The starting design is a nanobody (VHH) that has no reliable modelled position on its target, a LysM domain-containing protein from Actinomycetota. Every structure and outcome here is a computer prediction, untested by experiment.

Target sequence, possibly one domain of the protein: MQQADATPTPEGQLTESVSVVVQPGDTLWGIASALAPESDPRALVDQLSDLAGGSQIQPGQQLVVPVHWLD

Starting binder: QVQLVESGGGLVQAGGSLRLSCGASGTDFRVLNMGWYRQASGKQRELVASITDGGSTDYADSVKGRFTISRDNAKNTVYLQMNSLKPEDTAVYYCKALVEIRGLRLWYWGQGTQVTVSS

This is the structural model for those sequences.
Amino acid sequence: MQQADATPTPEGQLTESVSVVVQPGDTLWGIASALAPESDPRALVDQLSDLAGGSQIQPGQQLVVPVHWLD
Amino acid sequence: QVQLVESGGGLVQAGGSLRLSCGASGTDFRVLNMGWYRQASGKQRELVASITDGGSTDYADSVKGRFTISRDNAKNTVYLQMNSLKPEDTAVYYCKALVEIRGLRLWYWGQGTQVTVSS
């Protein structure tokens, strides 16, 4: 059972976010560019950094990204 | 982007059956794992069943022998056949999928479908 996946979401719904599983070699820039390839990644990188608590990310880490950030 | 669309929930009498479906749609993606979770009122969300892209399955003890997970890779759809339903199975059932797209591995959740089992 994945207790971490039960993190707070809109009342009984989880459809408004995606969880990124960080892979070896990933950077916030690379993740942002792949999440929103049609957009300038700079704003999303800042948002991801805030979400992750900084720029250091580790393989296996999950980043719970609100879908509306990807518009 | 990938969307998960759930269907098949509803009201059913104890001992009855329901079949849930969850289809993944989008472009240039591959579904690795899919599964079903449920959340009863006032409780934490719990795993019900999961299935890998190779077909390996896992079930919560409370549903073994009654529920069957399966997938149709051509339609990127996972199913949950629920037999011998009990009032304790009443919950919102959520589809969850691990998707590979553009070099990323992402977990997506569906919006959930209510299953209500009356005694």

Residues are numbered sequentially along each chain, without an antibody numbering scheme. Each mutant is made from the parent sequence, meaning the best design so far, and its changes carry forward only if it does better.

Q: Binder L98, in the CDR3 loop, has no dependable contacts. Does changing L to V at position 98 reduce predicted affinity?

A: Yes, it is predicted to reduce it. The mutant is no easier to place than the parent sequence, so contacts cannot explain the cost of the shorter side chain.

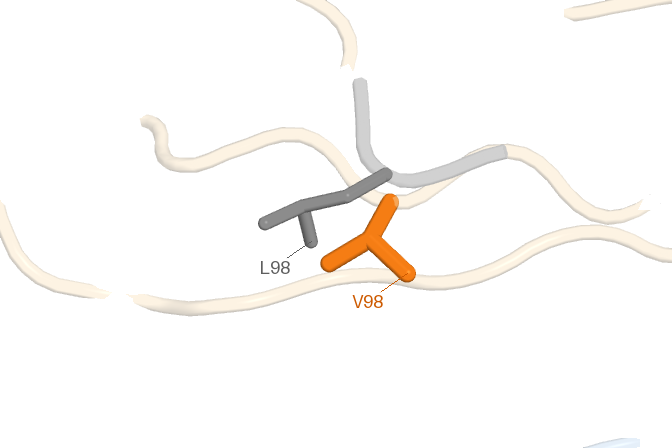
L to V at position 98, with the old binder overlaid on the new pose and no target residue in range; close-ups show old side chains gray, new ones orange and target residues blue. The close-ups each come from a single predicted structure, whose polar contacts are dashed; a bond that most other predictions lack is treated as absent in the text.

Q: Binder L104, also in CDR3, has no known partner either. Should I worry about changing L to F at position 104?

A: Yes, binding is predicted to worsen. The aromatic ring leaves the binder's position just as uncertain, and L104 stays.

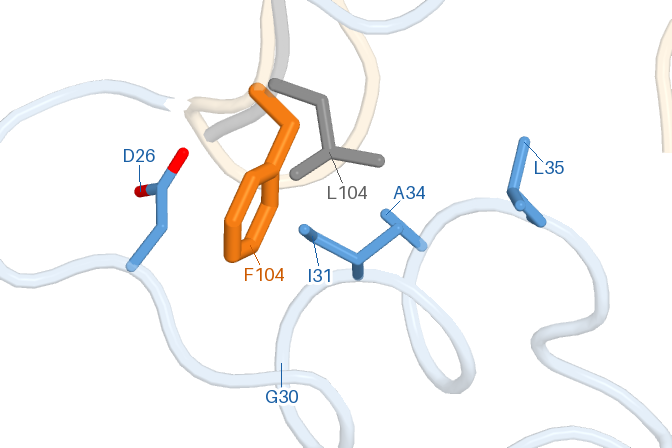
L to F at position 104, with target G30, I31, A34 and L35.

Q: Consider L to I at position 104 with R to W at position 105, where neither old residue has an established contact. Does the pair raise, lower or preserve predicted binding?

A: It raises predicted binding, and this mutant becomes the parent sequence. The binder now has a credible position, with I104 against G30, I31 and A34 of a target helix. W105 lies against target Q23 and forms a backbone-to-backbone hydrogen bond with target V21. Isoleucine plausibly suits the nonpolar helix face, and tryptophan offers a broad surface beside the strand, but this mutant cannot divide the credit between them.

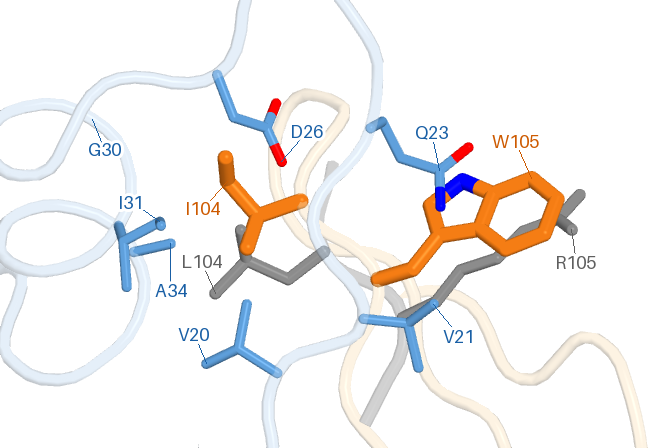
L to I at position 104 and R to W at position 105, with target V21, Q23, G30, I31 and A34.

Q: The backbone of binder W107 hydrogen bonds to that of target S19. Gain, loss or no change from W to Y at position 107?

A: A predicted loss, and the binder's placement becomes uncertain again. Tyrosine has the same backbone groups, so that bond alone does not explain the result. The larger ring may help hold this stretch of CDR3 in place.

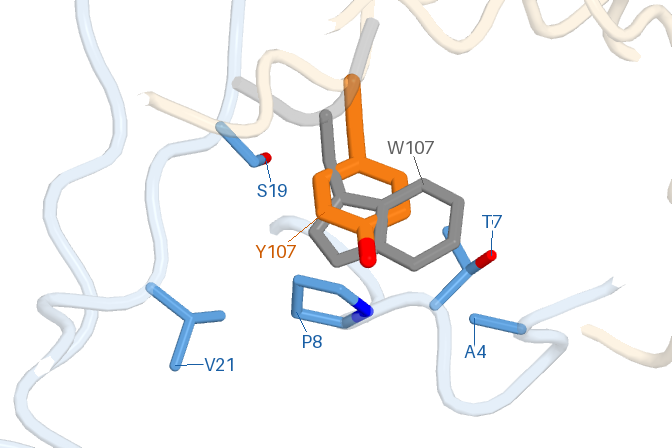
W to Y at position 107, with target P8, S19 and V21.

Q: Binder L106 rests against target V18, V20 and L35. With L to S at position 106, would the modelled complex be more or less stable?

A: Much less stable, by prediction, with no trustworthy arrangement left. These target residues form a hydrophobic patch between strand and helix, which a small polar serine probably cannot cover.

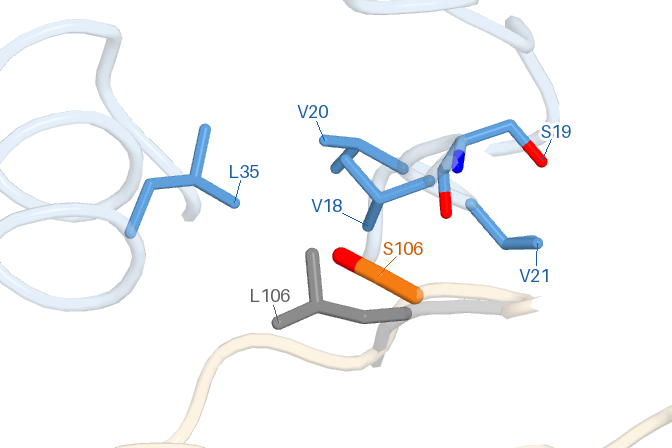
L to S at position 106, overlaid on the earlier pose, with target V18, V20 and L35.

Q: Binder R102 hydrogen bonds to the backbone of target S33, and binder Y108 touches target V18. Does R to G at position 102, with Y to F at position 108, reduce predicted affinity?

A: Yes, it is predicted to reduce it, and the binder loses its defined position. Glycine has no side chain to donate a hydrogen bond, while phenylalanine keeps the ring but lacks the hydroxyl. Either change, or both, could be responsible.

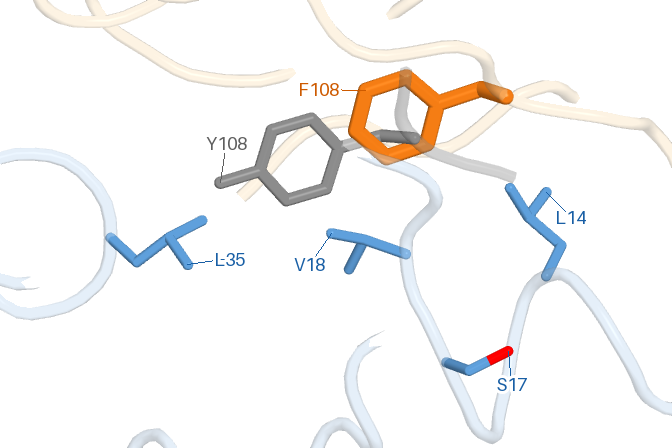
Y to F at position 108, with target L14, S17, V18 and L35.

Q: The parent sequence still has L106 against target V18, V20 and L35. Should I worry about L to E at position 106?

A: Yes, binding is predicted to worsen greatly, and no convincing complex emerges. Burying a negative charge among hydrophobic side chains is generally costly. Together with the serine result, this suggests that the position needs a nonpolar residue.

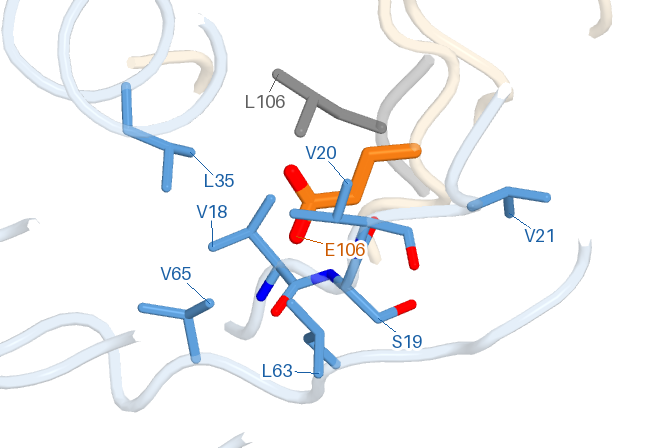
L to E at position 106, overlaid on the earlier pose, with target V18, V20 and L35.

Q: Consider R to T at position 102 alone, where the arginine bonds to the backbone of target S33. Does it raise, lower or preserve predicted binding?

A: It lowers predicted binding sharply and leaves the placement unresolved. Threonine is probably too short to reach the target backbone as arginine does. Why it costs more than the double mutant containing glycine is unclear.

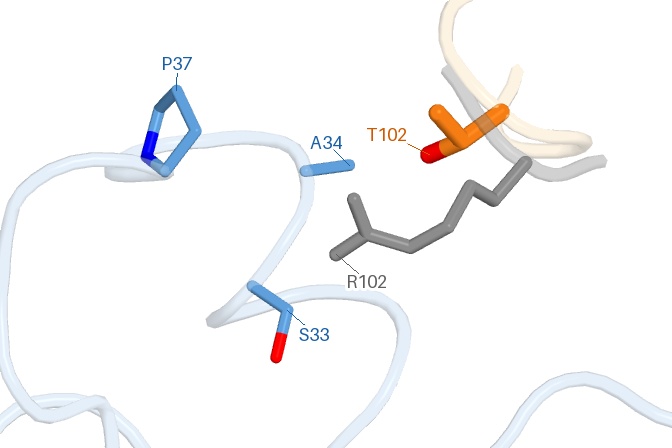
R to T at position 102, with target S33, A34 and P37.

Q: Binder N33, in CDR1, makes no consistent contact with the target. Gain, loss or no change from N to I at position 33?

A: A predicted gain, giving a new parent sequence. I33 makes no consistent contact either, but the binder settles differently. Its R102 trades the hydrogen bond to target S33 for one to the backbone of A34, and now lies against target A34 and P37. Binder Q1 loses its contact with target L70, and binder I101 draws back from target A34. The benefit seems indirect, perhaps through how the binder supports its own CDR3.

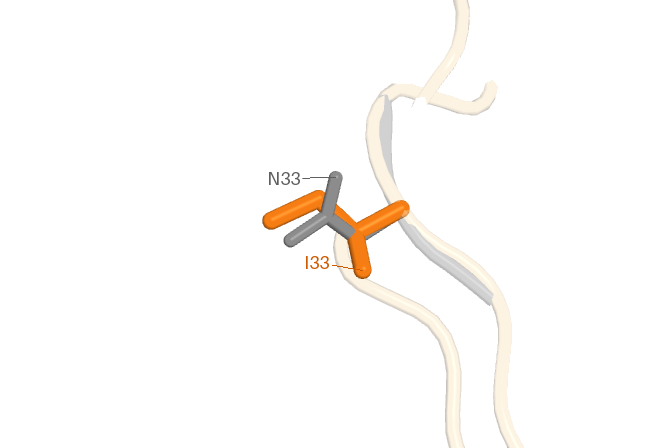
N to I at position 33, with the old binder overlaid on the new pose and no target residue in range.

Q: Binder I101, in CDR3, now only grazes target A34. With I to L at position 101, would the modelled complex be more or less stable?

A: More stable, by prediction, so L101 joins the parent sequence. It too only brushes A34, although the binder moves again. Contacts do not explain the gain, but moving the branch point away from the backbone may suit the loop's shape.

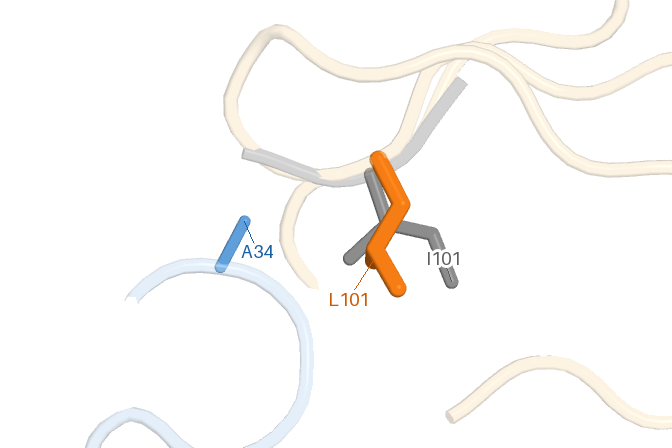
I to L at position 101, with target A34.

Q: Binder L101 brushes target A34, while R102 bonds to the A34 backbone and touches A34 and P37. Does L to I at position 101, with R to E at position 102, reduce predicted affinity?

A: Yes, it is predicted to reduce it greatly, and the binder can no longer be placed reliably. The first change undoes a gain. The second substitutes a carboxylate, which cannot donate a hydrogen bond to a backbone carbonyl. Both may contribute, though the glutamate is never tested alone.

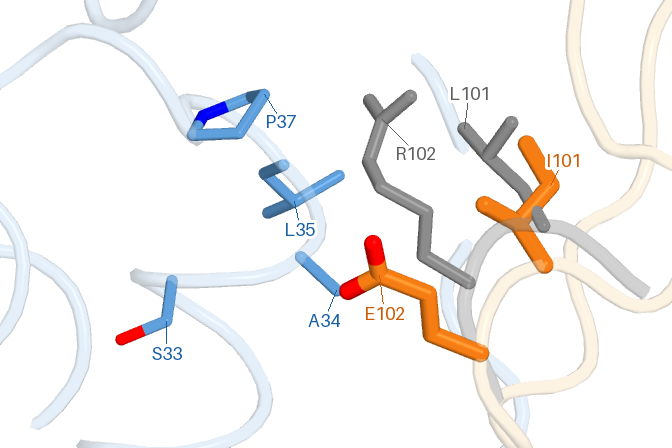
L to I at position 101 and R to E at position 102, overlaid on the earlier pose, with target S33, A34 and P37.

Q: Binder L101 still makes only glancing contact with target A34. Should I worry about L to F at position 101?

A: Yes, binding is predicted to become far worse, with no dependable fit. Isoleucine, leucine and phenylalanine are all hydrophobic, so shape probably separates them, and a rigid ring may crowd this part of the loop.

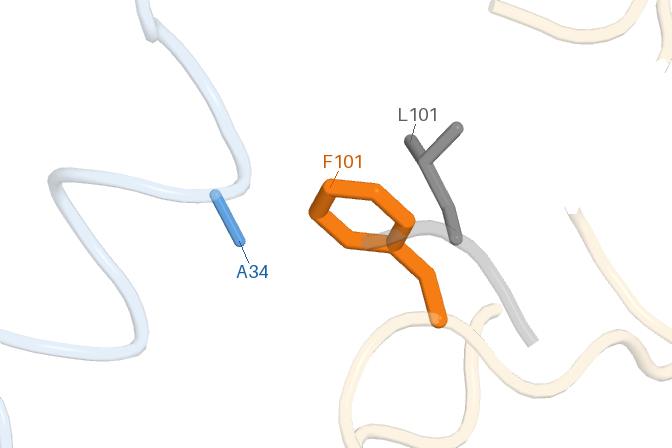
L to F at position 101, overlaid on the earlier pose, with target A34.

Q: Consider L to I at position 106, where the leucine now touches target V20 and L35. Does it raise, lower or preserve predicted binding?

A: It raises predicted binding, and I106 enters the parent sequence. The binder repositions, and I106 meets target V18 instead. Isoleucine stays nonpolar, unlike serine and glutamate, and branches at its beta carbon. Such residues favor an extended backbone, which may help binder W105 and W107 pair with the target strand.

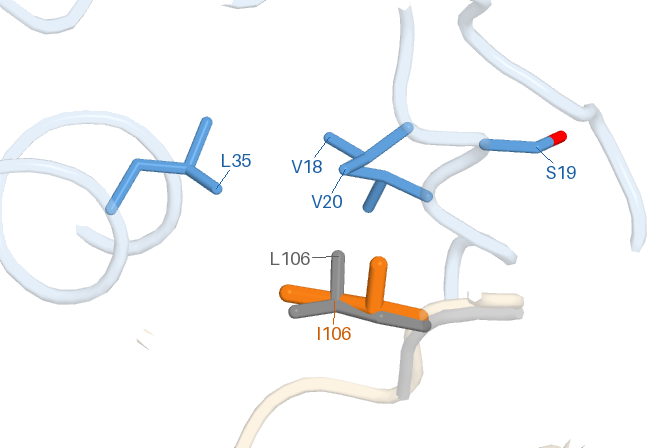
L to I at position 106, with target V18, V20 and L35.

Q: Binder I104 nestles against target I31, A34 and L35, and binder Y108 against target V18. Gain, loss or no change from I to Q at position 104 with Y to E at position 108?

A: A large predicted loss, leaving the binder's position in doubt. Both changes put strongly polar groups against nonpolar surfaces. That is the likely cause, but their separate costs are unknown.

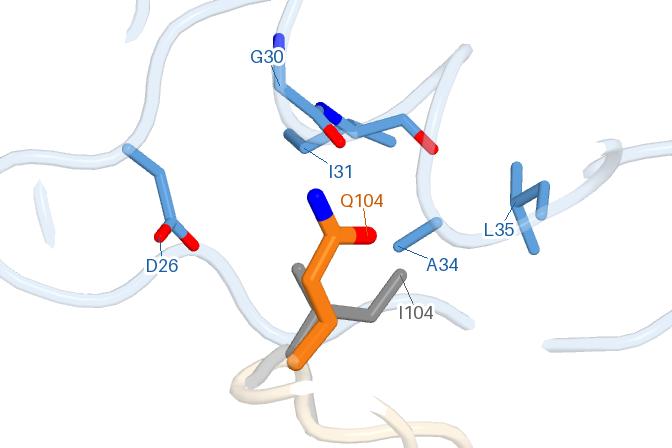
I to Q at position 104, overlaid on the earlier pose, with target G30, I31, A34 and L35.

Q: Binder I106 sits against target V18. With I to V at position 106, would the modelled complex be more or less stable?

A: More stable, by prediction, and this mutant becomes the parent sequence. V106 keeps the V18 contact, and binder Q1 regains its contact with target L70. Valine is nonpolar and beta-branched with one carbon fewer, so compactness may matter more here than bulk.

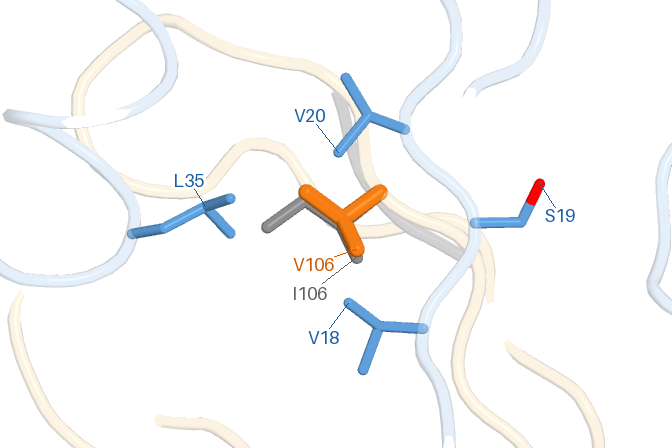
I to V at position 106, with target V18, V20 and L35.

Q: Binder L98 lightly touches target V21. Does L to I at position 98 reduce predicted affinity?

A: Yes, it is predicted to reduce it greatly. I98 has no lasting target contact, and the binder moves. Its W107 gains a contact with target V21, but its framework residues R45, Y94 and W109 all lose target L14. Valine also fared worse here, so beta branching at this position may disturb how CDR3 and the framework meet the target together.

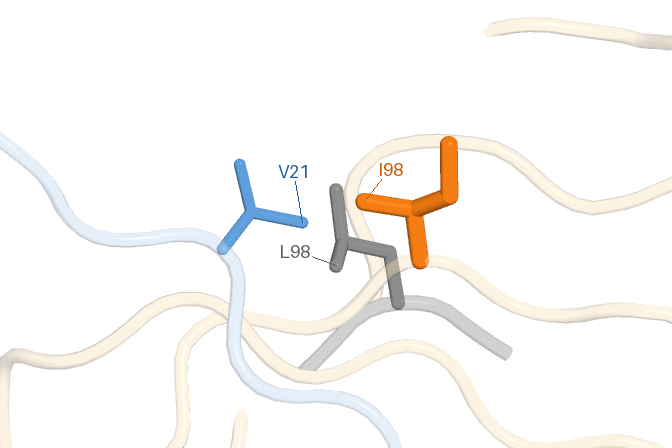
L to I at position 98, with target V21.

Q: Binder G54 and T57, in CDR2, have no regular target contacts. Should I worry about G to E at position 54 with T to I at position 57?

A: No, the pair seems to leave predicted binding alone, and the parent sequence stays. Neither new residue engages the target, probably because CDR2 lies outside the interface.

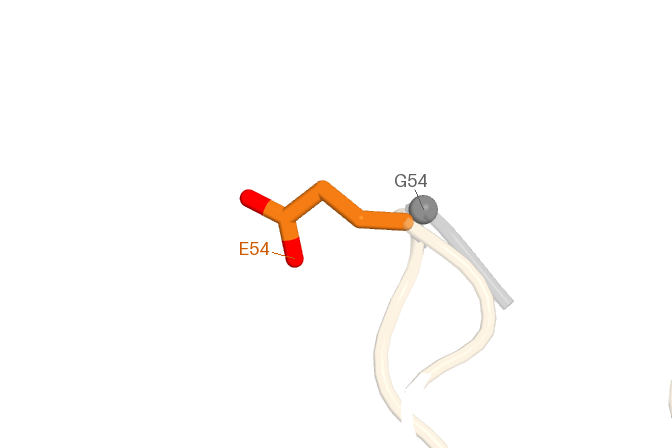
G to E at position 54, with no target residue in range.

Q: Consider I to L at position 104, where the isoleucine contacts target I31, A34 and L35. Does it raise, lower or preserve predicted binding?

A: It lowers predicted binding, so I104 stays. Leucine touches the same residues, and the contacts alone do not explain the difference. Isoleucine may fit the helix face more closely. This suggests that it contributed when it arrived alongside W105, although the surrounding sequence has changed since.

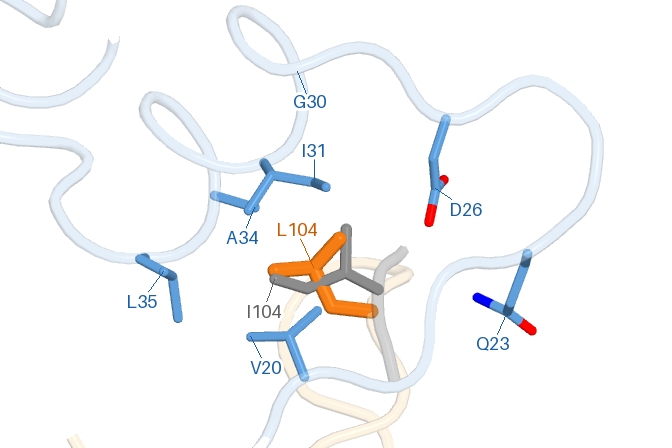
I to L at position 104, with target G30, I31, A34 and L35.

The best design overall is the mutant that introduced V106. It differs from the start by N to I at position 33, I to L at position 101, L to I at position 104, R to W at position 105 and L to V at position 106. It is predicted to bind far better than the start, with a confidently modelled interface.

Final binder: QVQLVESGGGLVQAGGSLRLSCGASGTDFRVLIMGWYRQASGKQRELVASITDGGSTDYADSVKGRFTISRDNAKNTVYLQMNSLKPEDTAVYYCKALVELRGIWVWYWGQGTQVTVSS

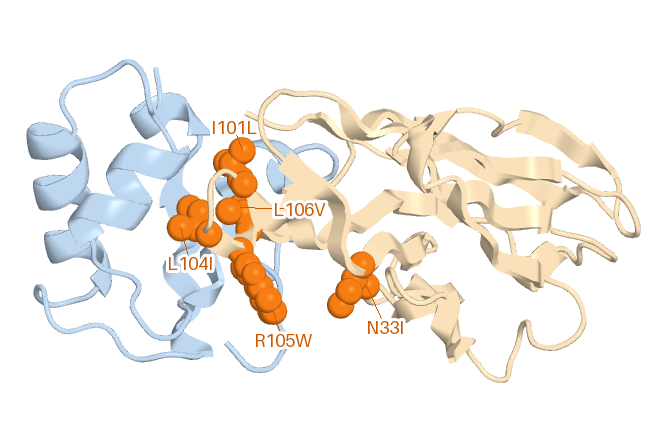
The whole final complex, with the target pale blue, the binder pale orange and side chains that differ from the start as orange spheres.

Against this target, the predictions favor a CDR3 that pairs with the exposed strand while covering the neighboring helix. Binder W105 and W107 make backbone hydrogen bonds to target V21 and S19, and tryptophan is preferred to tyrosine at 107. Between them, position 106 does best with a compact, nonpolar, beta-branched side chain against target V18, which binder Y108 also touches. Position 104 favors isoleucine against target I31, A34 and L35, and position 102 favors arginine's long hydrogen bond donor, reaching the backbone of target A34.

The binder's framework completes the modelled interface. Its R45, Y94 and W109 gather around target L14, W109 also meets target D5, and Q1 touches target L70 and bonds to the backbone of target L35, though none of these positions was varied. Binder I33, L98 and L101 are favored despite little or no direct contact, probably because they shape the loop.

The predictions argue against polar or charged residues at binder position 106, phenylalanine at 101 or 104, beta branching at 98 and replacing R102. Polar or charged replacements at 104 and 108 also look unfavorable, though they were tested only together.